Researcher: The target is a DUF1499 domain-containing protein from Alteromonadales: MTVKREIAESFEIPVQEISGYIKTILSEKKRFYSYTQITQITEDCFDTVIKPIGWPLILSTKMTITFYKNEELTEVLVRTTSKKMVFHDLFNMYNGYINNFLGRLRSYS

The starting minibinder is: DPELQEAIFGYKMMASSKIIAAALKALKYGEKAFVEGAQAAADELNKNNPYGVISISYDKKEKYLDASMNEYPNQ

Predicted starting complex, target first:
């Protein structure tokens, strides 16, 4: 069993610029978790592993960011996937990671 | 408020760790004990929770533990 969450959001950010903003966000230092193993799989897809800081019982989470141009907007789809054998999503944390990322991306609009 | 949201997220991570630890420690005594362990940890956290009130729920059919926080109104 794995926990999977995804959220899509539209941005008024040119598709040719958004990749740089994503790289910047993924490079920012965060207080409670870090983005590790940052890989740009394709021109329009980033993959990373979210590792909690200071709480060893909280397992790492895979996050995938995909984007594409849709008319005058850029659509961004963010997915989080838990490790196998996870039977909980306390405080909606997997969506919390997505919302934190999308919140940072909004600052570039 | 980005700083407040980050603090709340950090609190939730700490709370998650404590709830999971208590539930797993109790699991060898059965499913009821697993849920009671999670609830006991949440009750302890709620004594001094600066952000709201934690509620534990358990889906017995799916064997899935959940927690939510009813955040205090804008302070």
């Amino acid at each position: 069993m794995t926990v999977k969450r995804e959220i899509a959001e539209s941005f008024e950010i040119p598709v040719q610029e958004i990749s740089g903003y994503i790289k910047t966000i993924l490079s920012e230092k965060k207080r409670f978790y870090s983005y590790t193993q940052i890989t740009q799989i394709t021109e329009d897809c980033f993959d990373t592993v979210i590792k909690p800081i200071g709480w060893p019982l909280i397992l790492s989470t895979k996050m995938t960011i995909t984007f594409y141009k849709n008319e005058e907007l850029t659509e961004v789809l963010v997915r989080t996937t838990s490790k196998k054998m996870v039977f909980h999503d306390l405080f909606n944390m997997y969506n919390g990671y997505i919302n934190n990322f999308l919140g940072r991306l909004r600052s570039y609009s | 408020d980005p700083e407040l949201q980050e603090a709340i997220f950090g609190y939730k991570m700490m709370a998650s760790s404590k709830i999971i630890a208590a539930a797993l420690k109790a699991l060898k005594y059965g499913e009821k004990a697993f849920v009671e362990g999670a609830q006991a940890a949440a009750d302890e956290l709620n004594k001094n929770n600066p952000y709201g009130v934690i509620s534990i729920s358990y889906d017995k059919k799916e064997k899935y533990l959940d927690a939510s926080m009813n955040e205090y109104p804008n302070q």

Modeller: All the structures and outcomes we discuss are computed, and none has been measured.

Researcher: What happens with S16I in the binder's first helix, together with I54L in its first strand?

Modeller: Predicted affinity decreases sharply. In the starting design, S16 rests against the target's L90 and I54 against its F91. After the swaps, the binder has no reliable predicted placement. Isoleucine may be too bulky at 16, or leucine's different branching may fit poorly at 54, but the pair doesn't separate them. The starting design stays.

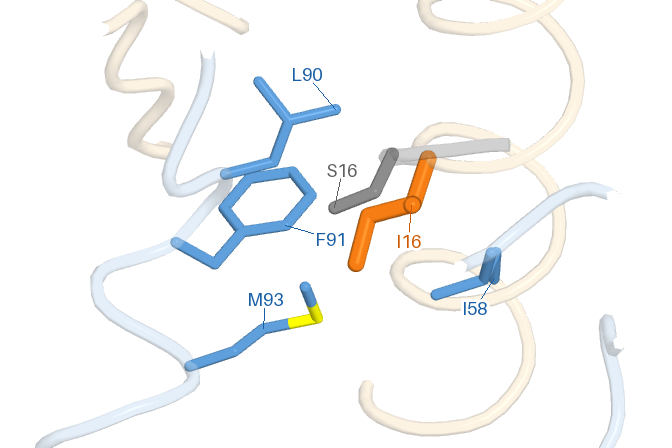
S16I is shown with the old side chain in gray, the new one in orange and target residues I58, L90, F91 and M93 in blue. Throughout, dashed lines are the polar contacts of just the one model drawn; the text follows the consensus of the predictions, so the two can differ.

Researcher: What about P2E and A23V, both in the first helix?

Modeller: Computed binding goes up, making this the best design so far, and both swaps carry forward. Neither position keeps a steady contact with the target before or after, so contacts don't explain the gain. Valine might improve packing within the binder, and glutamate suits the start of a helix, but those are only inferences.

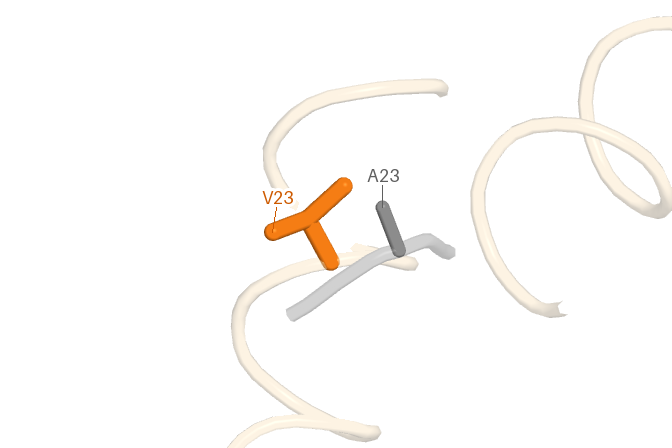
A23V is shown with no target residue close enough to be drawn.

Researcher: On that design, what does M13I do alongside A67R in the second strand?

Modeller: The predicted effect is strongly negative, and both are dropped. The binder's M13 lies among the target's F32, P52, I58 and M93. A67 touches target L90 and F91 and makes a backbone hydrogen bond with F91. The variant has no dependable pose. Isoleucine may lack methionine's flexible reach, while arginine brings a long, charged chain to a greasy surface.

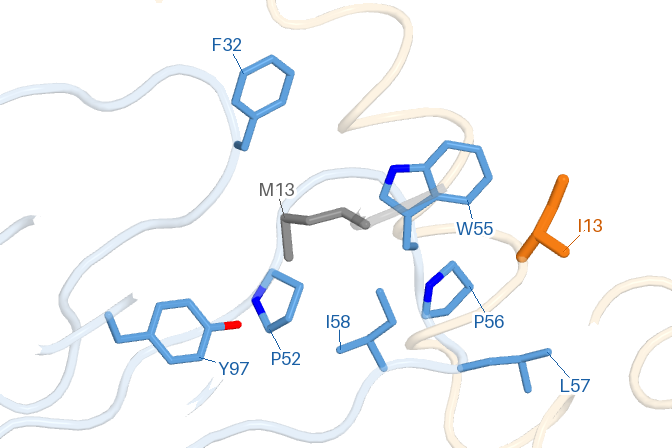
M13I is overlaid on the earlier design's pose, near target F32, P52, W55 and I58.

Researcher: Suppose the swaps are A15W in the first helix and I54F in the first strand.

Modeller: They are expected to hurt badly. Both original side chains touch the target's F91, and with the larger rings the binder no longer settles into a clear position. Aromatic residues often pack well together, but I suspect there is too little room here. The best design so far is unchanged.

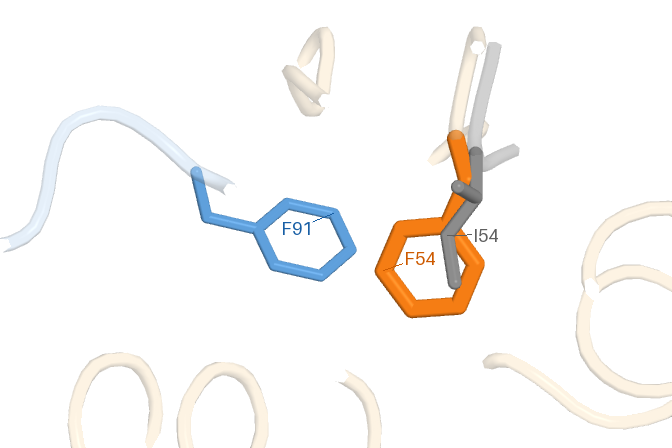
I54F is shown beside target F91.

Researcher: How does A15Y fare with Y64F in the second strand?

Modeller: Computed binding goes down steeply, so neither stays. Binder A15 sits against target F91. Y64 lies along the target's F87, H88 and D89, hydrogen bonding to R5 and the D89 backbone. Phenylalanine lacks the hydroxyl, and position 15 again gains a large ring. Crowding there would fit the previous step too, though without a trustworthy pose it remains a guess.

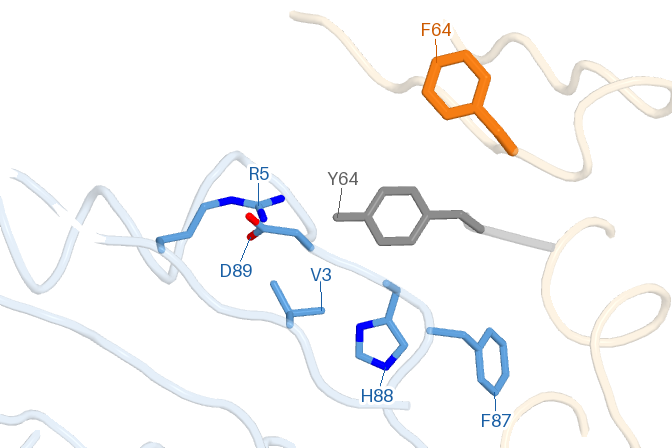
Y64F is laid onto the earlier design's pose, near target R5, F87, H88 and D89.

Researcher: And K12M in the first helix with I54W?

Modeller: Predicted affinity decreases greatly, and the pair is discarded. Binder K12 and I54 both contact target F91, whereas the variant's placement is uncertain. Methionine keeps a long hydrocarbon-like chain but removes the charge, and tryptophan adds a lot of volume. Position 54 may be sensitive to shape, though each swap there has had a partner.

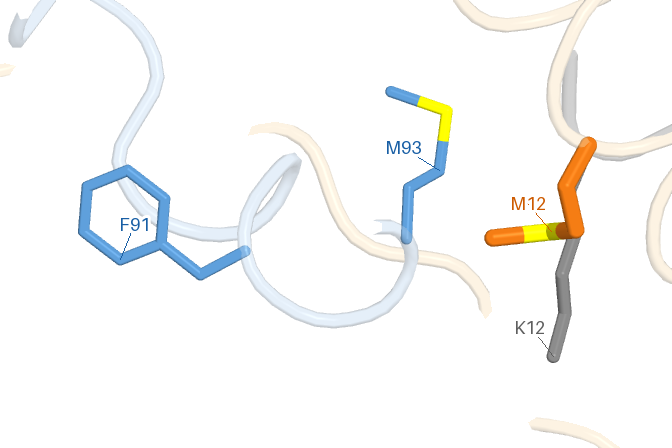
K12M is shown near target F91 and M93.

Researcher: What follows from S17T in the first helix and A67I?

Modeller: The predicted effect is negative, and neither is kept. Binder S17 touches target W55 and I58, but threonine retains only I58. I67 keeps alanine's contacts, reaches target F87 and adds a backbone hydrogen bond with D89. Elsewhere, binder M14 loses W55 and I19 loses F91. The strand's gains seem to be outweighed by looser helix packing.

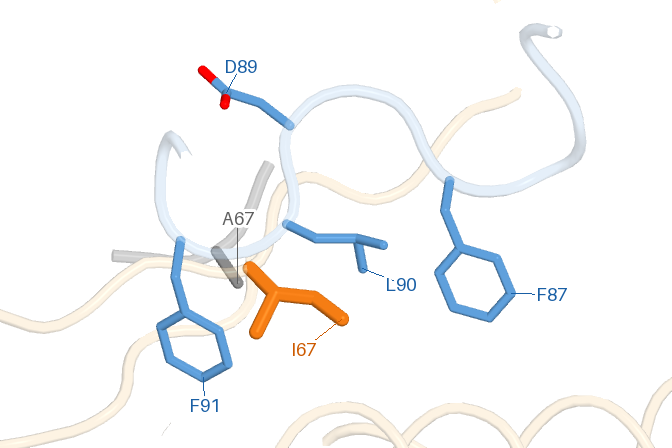
A67I is shown with target F87, D89, L90 and F91.

Researcher: Take F9V and I20H, both in the first helix.

Modeller: Computed binding goes down by a wide margin, and no convincing pose remains. The binder's F9 packs against target F32, Y33, M93 and Y97, while I20 meets L57, I58, H88 and L90. Valine probably can't fill the ring's space, and histidine is polar for such a hydrophobic patch. Either could account for the loss, and both are left behind.

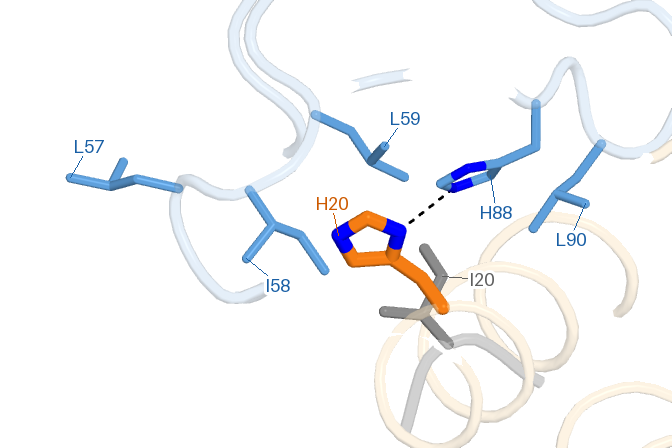
I20H is shown among target L57, I58, H88 and L90.

Researcher: What do I54P and L65N do, one in each strand?

Modeller: The predicted effect is large and negative, leaving the best design so far in place. Binder I54 touches target F91, and L65 forms a backbone hydrogen bond with F87. The new complex is too uncertain to read. Proline lacks the amide hydrogen that strand pairing uses, and asparagine favors strands less than leucine, so the binder's sheet may suffer.

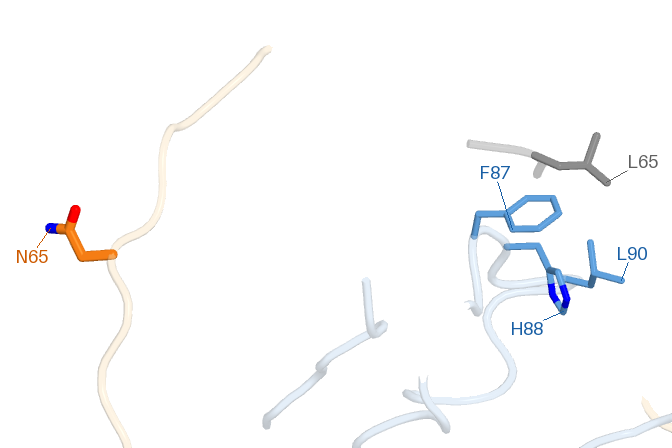
L65N is superimposed on the earlier design's pose, beside target F87, H88 and L90.

Researcher: How about F9Y with A67I?

Modeller: This pair is expected to hurt considerably and isn't adopted. Y9 keeps the target's F32 and Y33 but loses M93 and Y97. I67 again adds a backbone bond with target D89. Binder M13 trades F32 for W55, L27 reaches F87, L65 reaches H88, and I19 loses F91. That last loss accompanies both A67I variants, so isoleucine may displace the helix, although neither step isolates it.

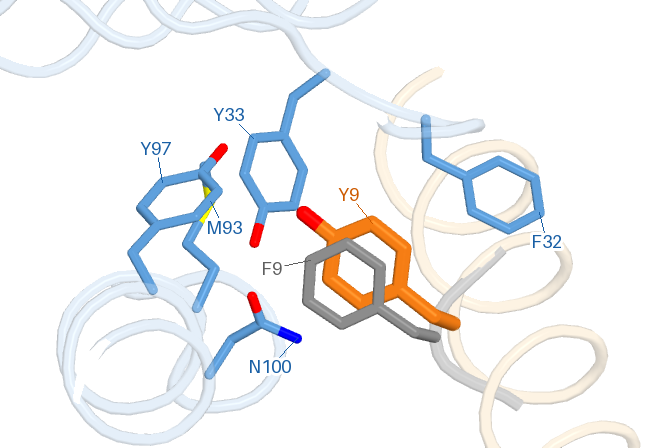
F9Y is shown near target F32, Y33, M93 and Y97.

Researcher: What about A67K and S68D, neighbors in the second strand?

Modeller: Predicted affinity decreases heavily, and they are set aside. Binder A67 nestles against target L90 and F91, while S68 only grazes F91. With both positions charged, there is no reliable pose. Every larger residue at 67 has come with a predicted loss, which suggests that a small side chain suits this close approach of the backbones.

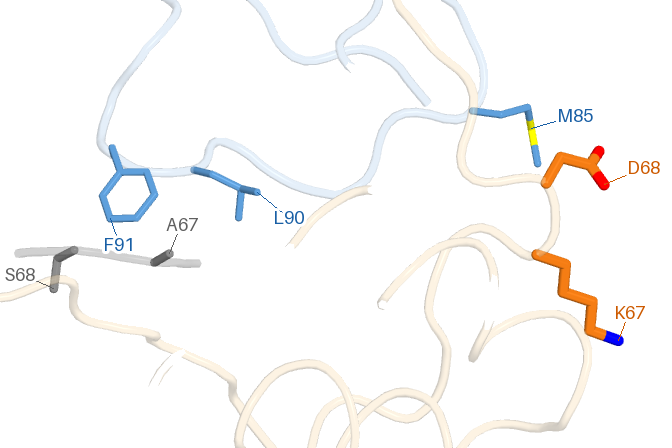
A67K and S68D are overlaid on the earlier design's pose, with target M85, L90 and F91.

Researcher: And F34Y in the second helix, paired with L65M?

Modeller: Computed binding goes down a long way, so these don't carry forward. Binder F34 packs against target F87, which tyrosine hardly reaches. M65 keeps the backbone bond with F87, adds another with D89 and touches H88, while binder Y64 picks up target V3. Weaker packing around F87 may matter, but these contacts don't readily explain so large a drop.

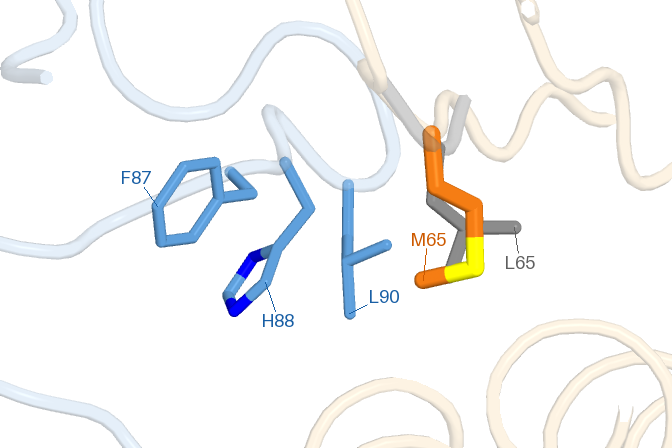
L65M is shown beside target F87, H88 and L90.

Researcher: What comes of K12T and A21S in the first helix?

Modeller: Predicted affinity is essentially unchanged, and the best design so far stays. T12 touches target F91 as lysine does, and position 21 still just brushes L57. Binder L65 gains a backbone bond with target D89, while F9 and M13 lose M93. Lysine's charge at 12 therefore seems dispensable, at least in this combination.

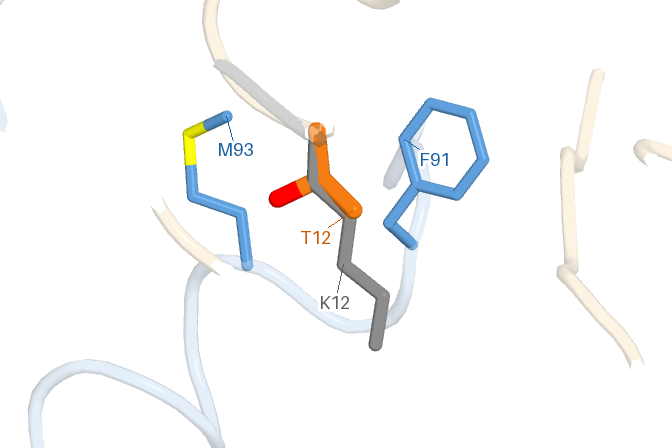
K12T is shown with target F91 and M93.

Researcher: Consider M13K together with E62M, which sits in a loop.

Modeller: The predicted effect is severely negative, and neither is retained. Of methionine's partners on the target, K13 keeps only I58, losing F32, P52 and M93. Position 62 shifts from grazing target M1 to grazing K84. Binder I20, Y64 and L65 gain contacts along the target's K84 to F87 stretch, but F9 loses M93 and Y64 loses F87. A charge in the hydrophobic patch around 13 is the likelier cause.

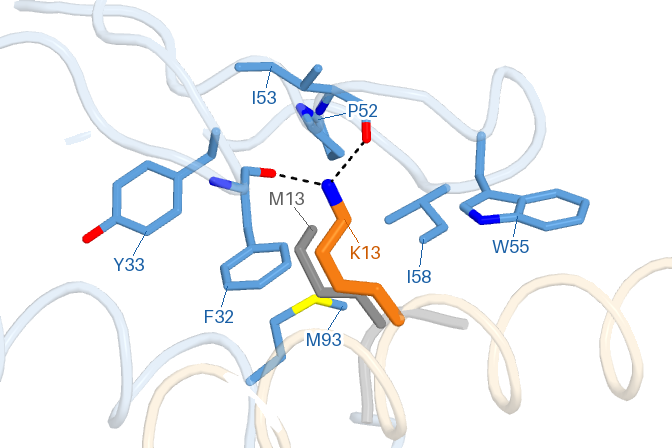
M13K is shown among target F32, P52, I58 and M93.

Researcher: How does M14F in the first helix do with L65N?

Modeller: Predicted affinity decreases dramatically, and both are rejected. Binder M14 leans on target W55, and L65 pairs with the F87 backbone. The variant can't be placed with confidence. Both steps containing L65N end this way, so asparagine may be responsible, and we learn little about whether a ring fits at 14.

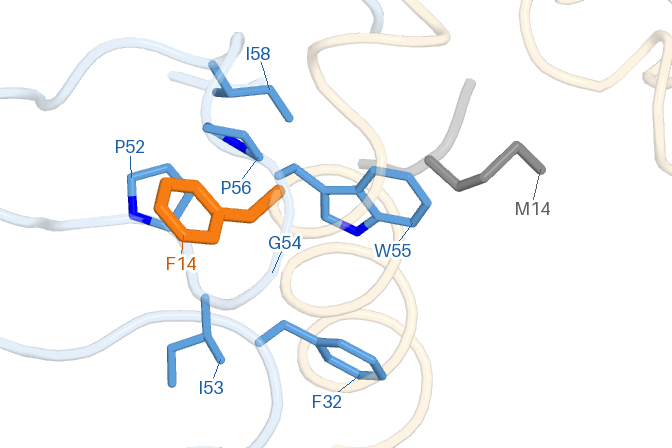
M14F is laid onto the earlier design's pose, near target P52, W55 and I58.

Researcher: What about L27K in the first helix with Y64S?

Modeller: They are expected to help, and this becomes the best design so far. Position 27 has no steady target contact either way. S64 gives up tyrosine's hydrogen bonds and packing, only skimming target K84, V86 and H88. However, binder I20 gains F87, F34 gains V86, and E62 forms a salt bridge with K84. Removing the ring may let the target's loop settle differently, though L27K could contribute. Apparently the hydrogen bonds of Y64 aren't essential.

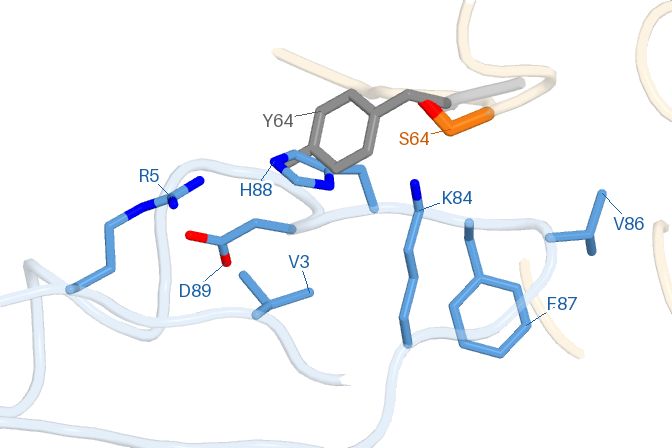
Y64S is shown with target R5, K84, V86, F87, H88 and D89.

Researcher: Building on that, what does F9Y do with P73K, in a loop near the binder's tail?

Modeller: Computed binding goes up, and both swaps join the best design so far. Y9 again keeps target F32 and Y33 while losing M93 and Y97, and position 73 makes no steady contact. Binder E6 gains a salt bridge with R31, M13 trades M93 for W55, and S64 hydrogen bonds to K84. Meanwhile S17 loses I58 and I19 loses L90. The new polar links may outweigh those losses. F9Y's earlier predicted loss came with A67I and a different background, so its effect seems to depend on context.

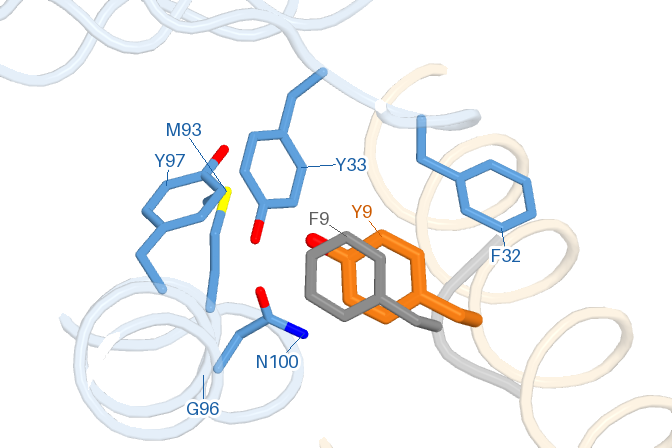
F9Y is shown beside target F32, Y33, M93 and Y97.

Researcher: And S16A with V23S, both in the first helix?

Modeller: The predicted effect is sharply negative, so neither stays. Binder S16 contacts target I58 and F91, and alanine exchanges I58 for L90. V23 by now packs against target F87, which serine scarcely touches. Binder L24 and F34 pick up F87 and E6 packs against R31, but E62 and S64 lose hydrogen bonds to K84, and D66 loses its bond to H88. Valine may help hold that target loop in position, though S16A could share the blame.

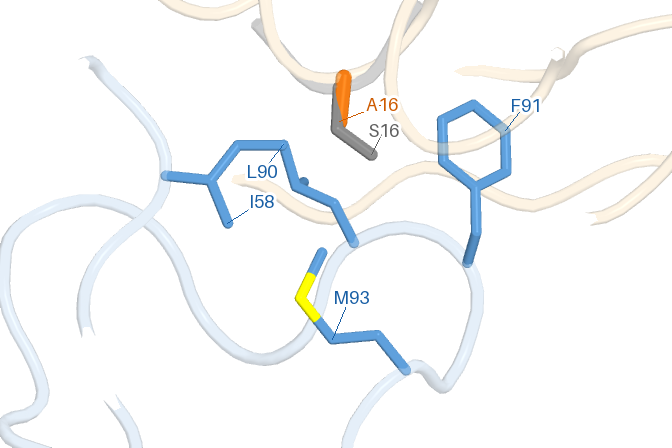
S16A is shown near target I58, L90, F91 and M93.

Researcher: Which design is best overall?

Modeller: The one carrying P2E, F9Y, A23V, L27K, Y64S and P73K. Its predicted affinity is far higher than the starting design's, and its interface is modelled with confidence.

Its sequence is: DEELQEAIYGYKMMASSKIIAAVLKAKKYGEKAFVEGAQAAADELNKNNPYGVISISYDKKEKSLDASMNEYKNQ

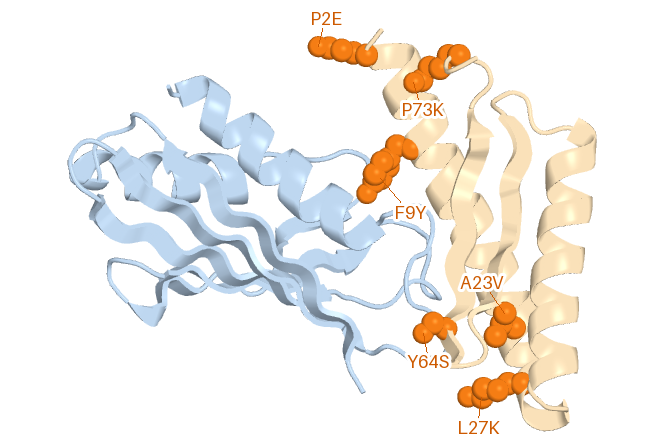
The final complex shows the target in pale blue, the binder in pale orange and the side chains changed from the start as orange spheres.

Researcher: What does this target want from a binder?

Modeller: The predictions favor a helix covering its hydrophobic patches beside a strand that pairs with its loop. The helix offers an aromatic residue at 9 for target F32 and Y33, flexible methionines at 13 and 14 around W55, and aliphatic I20 and V23 against F87. Target F91 is surrounded by binder residues 12, 15, 16, 19, 54, 67 and 69, with small side chains favored at 15, 16 and 67 and isoleucine at 54.

On the strand, binder L65 and A67 make backbone hydrogen bonds with target V86, H88, D89 and F91. Polar links line the edges, from binder E6 to target R31, S64 to K84 and D66 to H88.

Since every swap has a partner, these preferences are inferences. The predictions argue against bulk around target F91, charge at binder 13 or 67, polar replacements at 20 or 23, and residues that disfavor strands at 54 or 65.